A binder for this LuxR C-terminal-related transcriptional regulator from Bacillota faces a chemically mixed site: a short loop with exposed hydrophobic side chains, set among helices that carry both positive and negative charges. Covering such a surface means displacing water from polar groups as well as oily ones. The binder here is an antibody Fv, with residues numbered sequentially along each chain. All structures are computer models, and every change in binding is predicted from them rather than measured.

Target sequence: MHLTDSKEGDHLNDSKNFHQQSVLTKREREVFTILLQDKTTKEIAEELFISEKTVRNHISNVIQKLGVKGRAQAVIELVRMGELSL

Starting design: VH: QVQLQQSGPRLVRPSQTLSLTCAISGDSVSNDDAHWSWIRQSPSRGLEWLGRTYYDGRWRDDYAVSVKSRITVNPDTSRNQFTLQLNSVTPEDTALYYCARFWDGVEPPIDAFDYWGQGTLVTVSS VL: QSALTQPASVSGSPGQSITISCTGTSSDPRLLAFASWYQQHPDKAPKVLLYEVNKRPSGVSSRFSGSKSGNTASLTISGLQAEDQADYHCSSPYKGEGIVFGGGTKLTVL

Structure prediction before any mutation:
């Protein structure tokens, strides 16, 4: 009687480990959290003491990670994934 | 390898302008992943950020509220350096002055002062 | 007064672990969210030890670690060594103030 497949158990562990990792870096989360507060790129840069270019680069990296077309779609996807709360 | 080399006078009289220069090697003052700051240190106040300049499509600056009325930080792209000017100094401005690079890039995202000048002790006295 | 409070001094013996605290005086949740730590030996410029709370630059020993709980960031030095005797400064961006530093902590290795 072959009750368990060690490959299947390993697959479940891999899925669990992959699922536990956030798609967002700490800075990316901070940027998107402030973005949801109806703040401009300039205001985000001032609050985090980074340049506006760096804010835009963090947003772009998230867009690329998610494979979406723009920041609006990124926000929608992050909320859907439970990474952001409205 | 990034190095920051400071120069400037060590004695400044009250009411005069303190001027220091920070020469950069191994990086460019116009590197838009970096901010160029002045920080001072005294026994009574510890480390105190004074201000920065950086390039983000145009030159930007930010200054600490405590010195904002008296400070200017300027880049010099032709000499690859940046300067501190602090006007109307008093003995309370006596301190060890540092220039430092704040890394603002996203690859890797450090967000800290990763290179510092050697320090210049400036005494403000009659 | 600084927006960041550190103990003025701490001490430990070789081989022990010590922790240096850095507490924000504001309830702003962004204060210390991206804390950095600097080591400063006598007559030397500060050197970055940690950034983003717990990340180490290349070349910094894994004996240095960081954490944050509530409005307090902590630097822990394990396996204390004589060359760890230095001043330690925490730092954070703070809205409207630029970059703020704690008052510094003098570590003595006994």
């Amino acid at each position: 009687m072959h009750l368990t497949d060690s490959k299947e158990g390993d697959h479940l562990n891999d899925s669990k480990n992959f699922h536990q990792q956030s798609v967002l870096t700490k800075r990316e989360r901070e940027v998107f959290t402030i973005l949801l507060q109806d703040k401009t790129t300039k205001e985000i840069a001032e609050e985090l003491f980074i340049s506006e270019k760096t804010v835009r680069n963090h947003i772009s990296n998230v867009i690329q990670k998610l494979g979406v077309k723009g920041r609006a779609q990124a926000v929608i996807e992050l909320v859907r994934m439970g990474e952001l709360s409205l | 390898q990034v190095q920051l080399q400071q120069s400037g006078p060590r004695l400044v009289r009250p009411s005069q302008t303190l001027s220091l220069t920070c020469a950069i090697s191994g990086d460019s003052v116009s590197n838009d992943d970096a901010h160029w700051s002045w920080i001072r240190q005294s026994p009574s106040r510890g480390l105190e950020w004074l201000g920065r300049t950086y390039y983000d499509g145009r030159w930007r600056d930010d200054y600490a509220v405590s010195v904002k009325s008296r400070i200017t930080v300027n880049p010099d792209t032709s000499r690859n350096q940046f300067t501190l000017q602090l006007n109307s100094v008093t003995p309370e401005d006596t301190a060890l002055y540092y220039c430092a690079r704040f890394w603002d890039g996203v690859e890797p995202p450090i967000d800290a002062f990763d290179y510092w000048g050697q320090g210049t002790l400036v005494t403000v006295s009659s | 007064q600084s927006a960041l409070t550190q103990p003025a001094s701490v001490s430990g013996s070789p081989g022990q672990s010590i922790t240096i605290s850095c507490t924000g005086t504001s309830s702003d949740p962004r204060l210390l969210a991206f804390a950095s730590w600097y080591q400063q030996h006598p007559d030397k410029a500060p050197k970055v030890l940690l950034y983003e709370v717990n990340k180490r630059p290349s070349g910094v020993s894994s004996r240095f670690s960081g954490s944050k709980s509530g409005n307090t960031a902590s630097l822990t030095i394990s396996g204390l060594q004589a060359e760890d005797q230095a001043d330690y400064h925490c730092s954070s961006p703070y809205k409207g103030e630029g970059i703020v530093f704690g008052g510094g902590t003098k570590l003595t290795v006994l």

The first mutant carries light I99E, in CDR-L3, and computed binding goes down sharply from the starting design. Light Ile99 rests against target Phe49, whereas the mutant cannot be placed reliably on the target. The likely cost is burying a carboxylate against an aromatic ring where a hydrocarbon side chain had been.

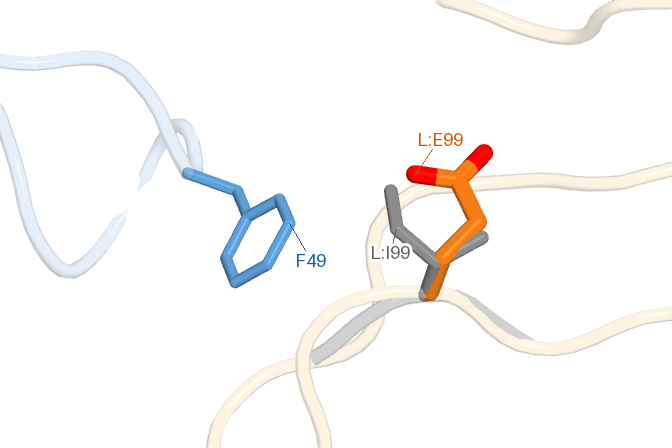
Light I99E beside target Phe49, overlaid on the earlier pose, with the old side chain gray, the new one orange and the target blue. Dashes in these pictures mark polar contacts in a single prediction; the text counts only contacts that most of the models share.

Heavy D32P in CDR-H1 and heavy Y54R in CDR-H2 together send computed binding far down. Heavy Asp32 forms a salt bridge with target Lys53, and heavy Tyr54 lies against target Ser51. The mutant has no dependable pose. Removing an acid and adding a base near a lysine is plausibly unfavorable, and proline may distort the loop, but the two effects cannot be separated.

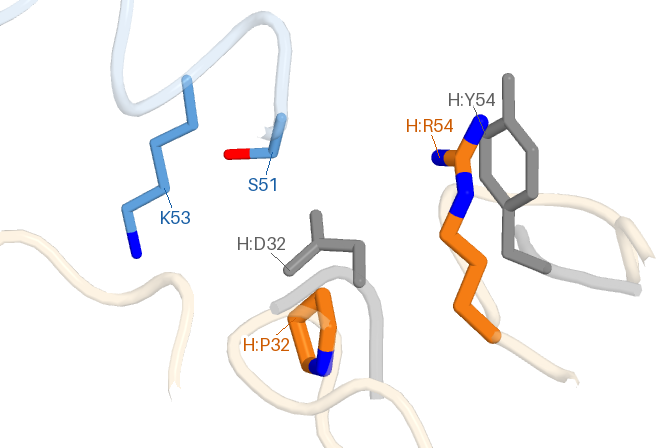
Heavy D32P and Y54R with target Ser51 and Lys53.

With light N54S, in CDR-L2, computed binding is essentially unchanged. Neither asparagine nor serine keeps a consistent contact with the target in this background, which fits a neutral exchange of small polar residues. The starting design remains the running best.

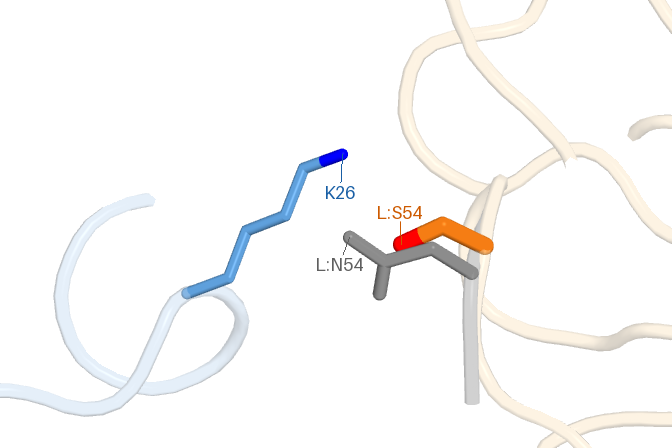
Light N54S with target Lys26.

When heavy D56Y in CDR-H2 is paired with light K95S in CDR-L3, computed binding drops steeply. Heavy Asp56 sits against target Ser51, hydrogen-bonds to the backbone of target Glu52 and Lys53, and pairs with target Arg56. Light Lys95 leans on target Glu47. No convincing complex emerges for the mutant. A bulky tyrosine probably cannot reproduce the aspartate's backbone bonds, though losing the lysine may also matter.

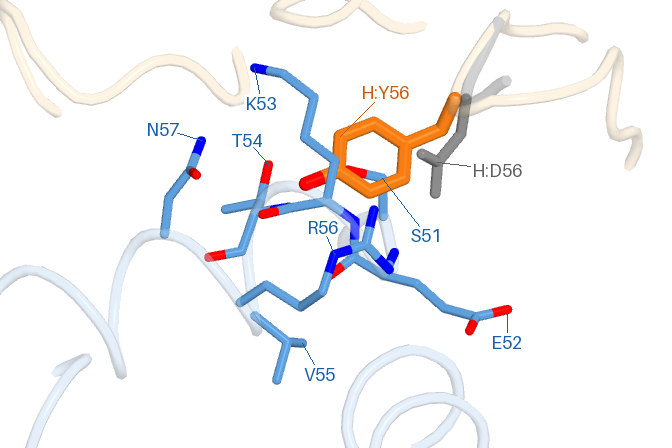
Heavy D56Y overlaid on the earlier pose, with target residues Ser51 through Asn57.

The mutant combining heavy D104H in CDR-H3 with light E52D in CDR-L2 takes computed binding down a long way. Heavy Asp104 nestles against target Ile50 and hydrogen-bonds with target Ser51 and Thr54, while light Glu52 touches target Lys26. The mutant's placement is uncertain. Disrupting the carboxylate's hydrogen-bond network looks more serious than shortening a glutamate, but neither mutation is tested alone.

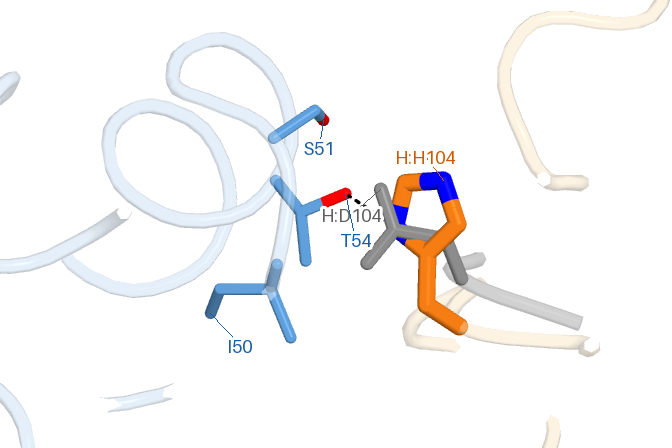
Heavy D104H with target Ile50, Ser51 and Thr54.

Light K55E, in CDR-L2, makes computed binding go up. The lysine has no lasting target contact, but the glutamate forms a salt bridge with target Lys26, so the gain seems to come from giving that charge a partner. The backbone of light Glu52 also gains a hydrogen bond to the same lysine, and heavy Asp111 settles against target Arg27. This mutant becomes the running best, and K55E is carried forward.

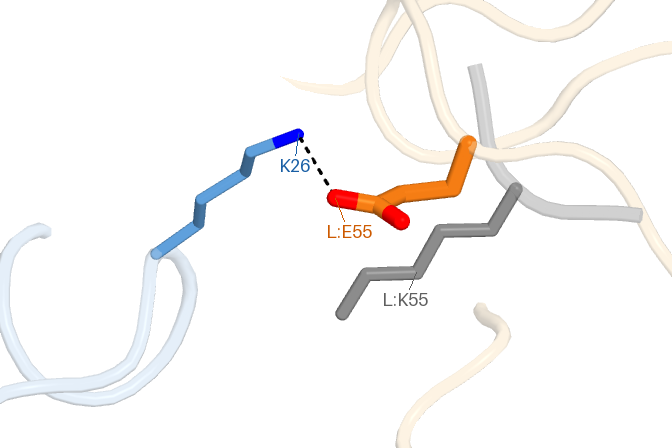
Light K55E with target Lys26.

With heavy D56L alone, computed binding falls far below the running best. Leucine touches target Lys53 but cannot accept the hydrogen bonds that aspartate takes from the backbone of target Glu52 and Lys53. Heavy Tyr54 also loses contact with target Ser51, and heavy Val106 with target Asn57. New packing on target Leu48 and Phe49 does not compensate, suggesting that this position needs the aspartate's polar chemistry.

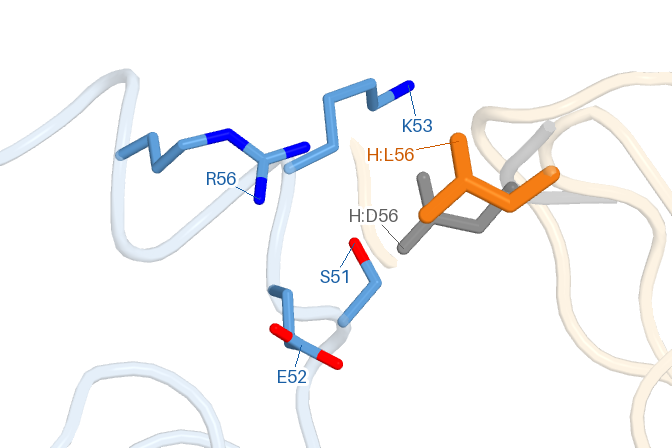
Heavy D56L with target Ser51, Glu52, Lys53 and Arg56.

Two CDR-L1 mutations, light R30E and F34E, drive computed binding steeply down. Light Arg30 forms salt bridges with target Glu30 and Glu47, and its replacement puts a negative charge beside Glu47. Light Phe34 lies across target Arg27 and Glu30. Glutamate there gains a salt bridge to the arginine but sits close to the acid. Repulsion from this acidic patch is a likely explanation, with each mutation's share unknown.

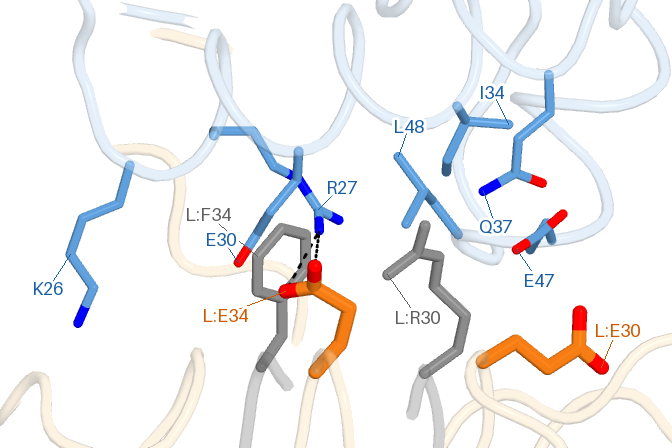
Light R30E and F34E with target residues including Arg27, Glu30, Ile34 and Glu47.

With heavy V106I, in CDR-H3, computed binding holds about level. Isoleucine meets target Asn57 and His58 just as valine does, although the pose shifts and heavy Phe102 reaches target Phe49. The extra carbon appears tolerated without benefit, and the mutation is not kept.

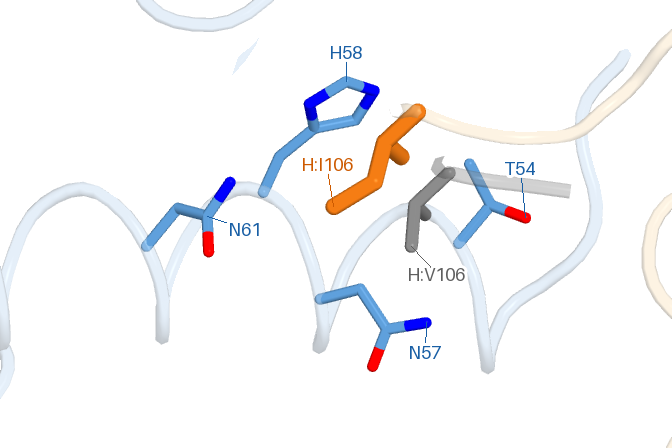
Heavy V106I with target Thr54, Asn57, His58 and Asn61.

Light G98V, in CDR-L3, brings a large fall in computed binding. The glycine only grazes target Phe49, yet the valine mutant has no well-defined docking position. So faint a contact does not explain the loss. There may be no room for a side chain, or the loop may need a backbone shape that favors glycine.

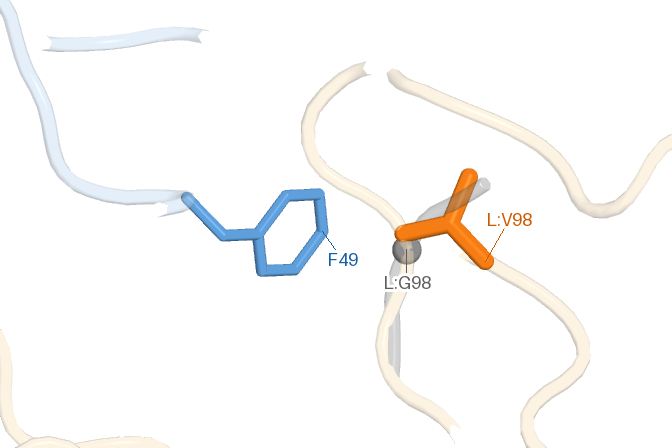
Light G98V overlaid on the earlier pose, with target Phe49.

For light P93V, in the same loop, computed binding goes up. Both proline and valine press against target Phe49, and light Arg30 loses its contact with target Ile34, so the contacts offer no clear reason. Valine may fit the ring better or relax the loop. The running best now carries light K55E and P93V.

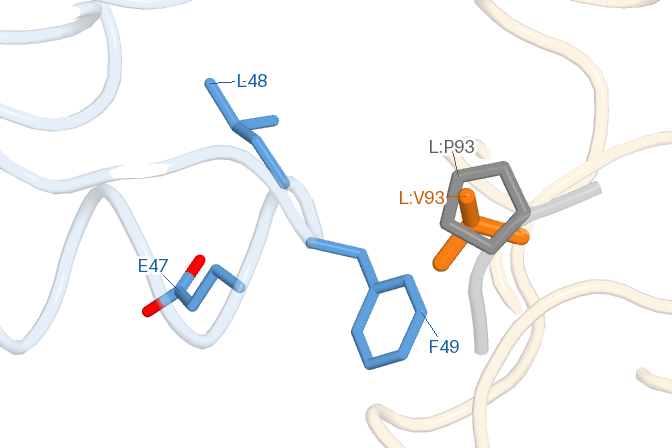
Light P93V with target Glu47, Leu48 and Phe49.

Heavy F102R and P109L, both in CDR-H3, raise computed binding. Neither residue at heavy position 102 engages the target consistently, and leucine at 109, like proline, only brushes target Thr25, Arg27 and His58. Elsewhere, heavy His35 gains a hydrogen bond to target Ser51. The benefit may be an indirect effect of loop shape and cannot be assigned to either mutation. Both join the running best.

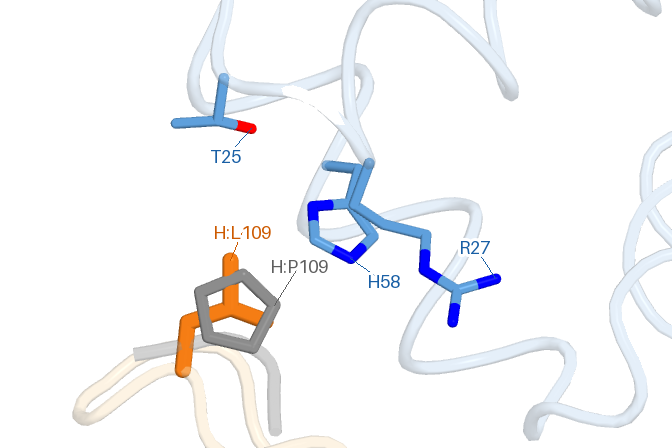
Heavy P109L with target Thr25, Arg27 and His58.

Heavy R52V, in CDR-H2, makes computed binding plunge. The arginine both lies against target Phe49 and hydrogen-bonds to its backbone, and without it the modelled complex is unreliable. Valine is presumably too short for that packing, and its side chain cannot donate a hydrogen bond.

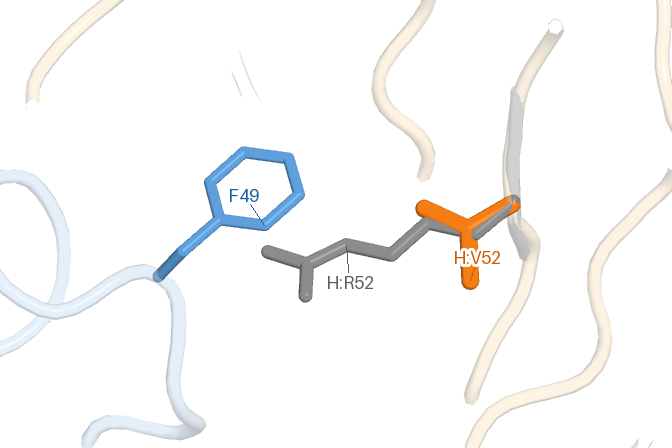
Heavy R52V overlaid on the earlier pose, with target Phe49.

When heavy R52W is combined with light R30V, computed binding goes down. Tryptophan keeps contact with target Phe49 but loses the backbone hydrogen bond, while valine gives up the salt bridges to target Glu30 and Glu47. Hydrogen bonds from heavy His35 to target Ser51 and from light Asn54 to target Lys26, both present in the running best, also disappear, and heavy Arg102 approaches the like charge of target Arg27. Retained packing may explain why the loss is milder than with R52V, though the second mutation clouds the comparison.

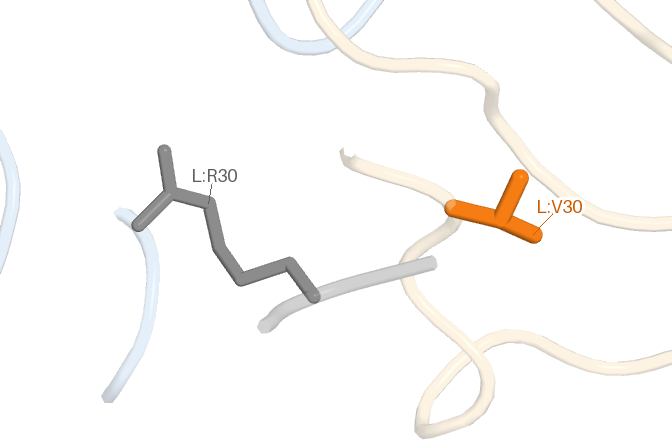
Light R30V, with the earlier binder overlaid on the new pose and no target residue near enough to draw.

Heavy D56Y together with light G98I pushes computed binding far down. The mutant yields no trustworthy pose. It removes the aspartate that bonds to the backbone of target Glu52 and Lys53, and adds bulk where glycine skims target Phe49. Given the single mutants at these positions, either change could be enough.

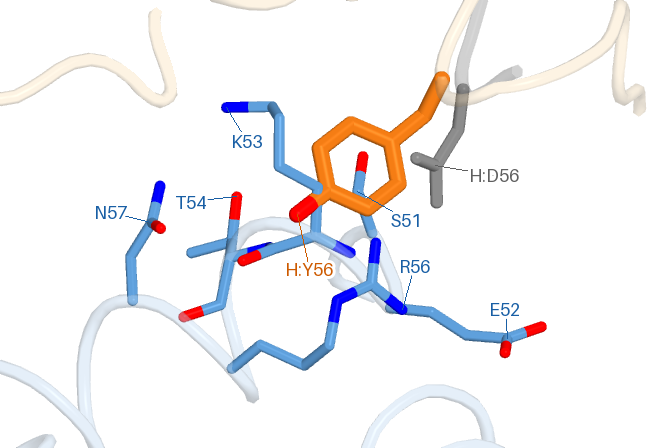
Heavy D56Y overlaid on the earlier pose, with target residues including Ser51, Glu52, Lys53 and Arg56.

The best design overall carries light K55E and P93V with heavy F102R and P109L. Its computed binding is far above that of the starting design, and its interface is predicted with confidence.

Final design: VH: QVQLQQSGPRLVRPSQTLSLTCAISGDSVSNDDAHWSWIRQSPSRGLEWLGRTYYDGRWRDDYAVSVKSRITVNPDTSRNQFTLQLNSVTPEDTALYYCARRWDGVEPLIDAFDYWGQGTLVTVSS VL: QSALTQPASVSGSPGQSITISCTGTSSDPRLLAFASWYQQHPDKAPKVLLYEVNERPSGVSSRFSGSKSGNTASLTISGLQAEDQADYHCSSVYKGEGIVFGGGTKLTVL

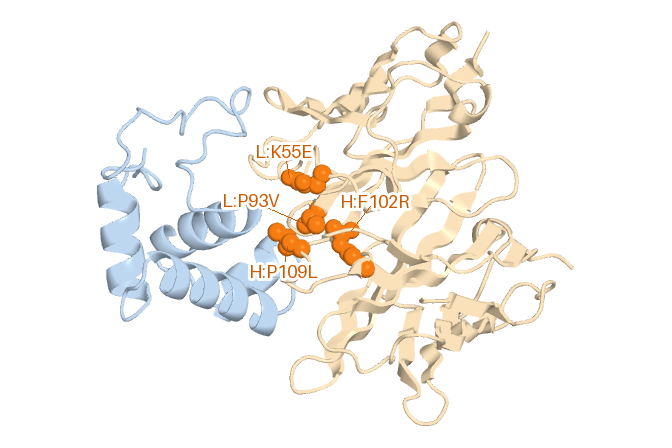
The final complex, with the target pale blue, the binder pale orange and side chains that differ from the start as orange spheres.

The predictions favor a binder that grips the target loop from Phe49 to Ser51 with both nonpolar packing and hydrogen bonds. Around target Phe49, that means heavy Trp49, light Val93 and light Ile99, with glycine kept at light 98 and heavy Arg52 reaching the target backbone. Alongside, they favor short carboxylates at heavy 56 and, with less direct evidence, heavy 104, bonding to the stretch from target Ser51 to Thr54. Valine or isoleucine serves at heavy 106, and heavy Arg102 and Leu109 are supported only as a pair.

Around this center, the models prefer complementary charges: glutamate at light 55 for target Lys26, and arginine at light 30 for target Glu30 and Glu47. They argue against an acid at light 99, acids facing the target's glutamate patch, bulk at light 98, and hydrophobic or aromatic replacements for side chains that hydrogen-bond to the target backbone.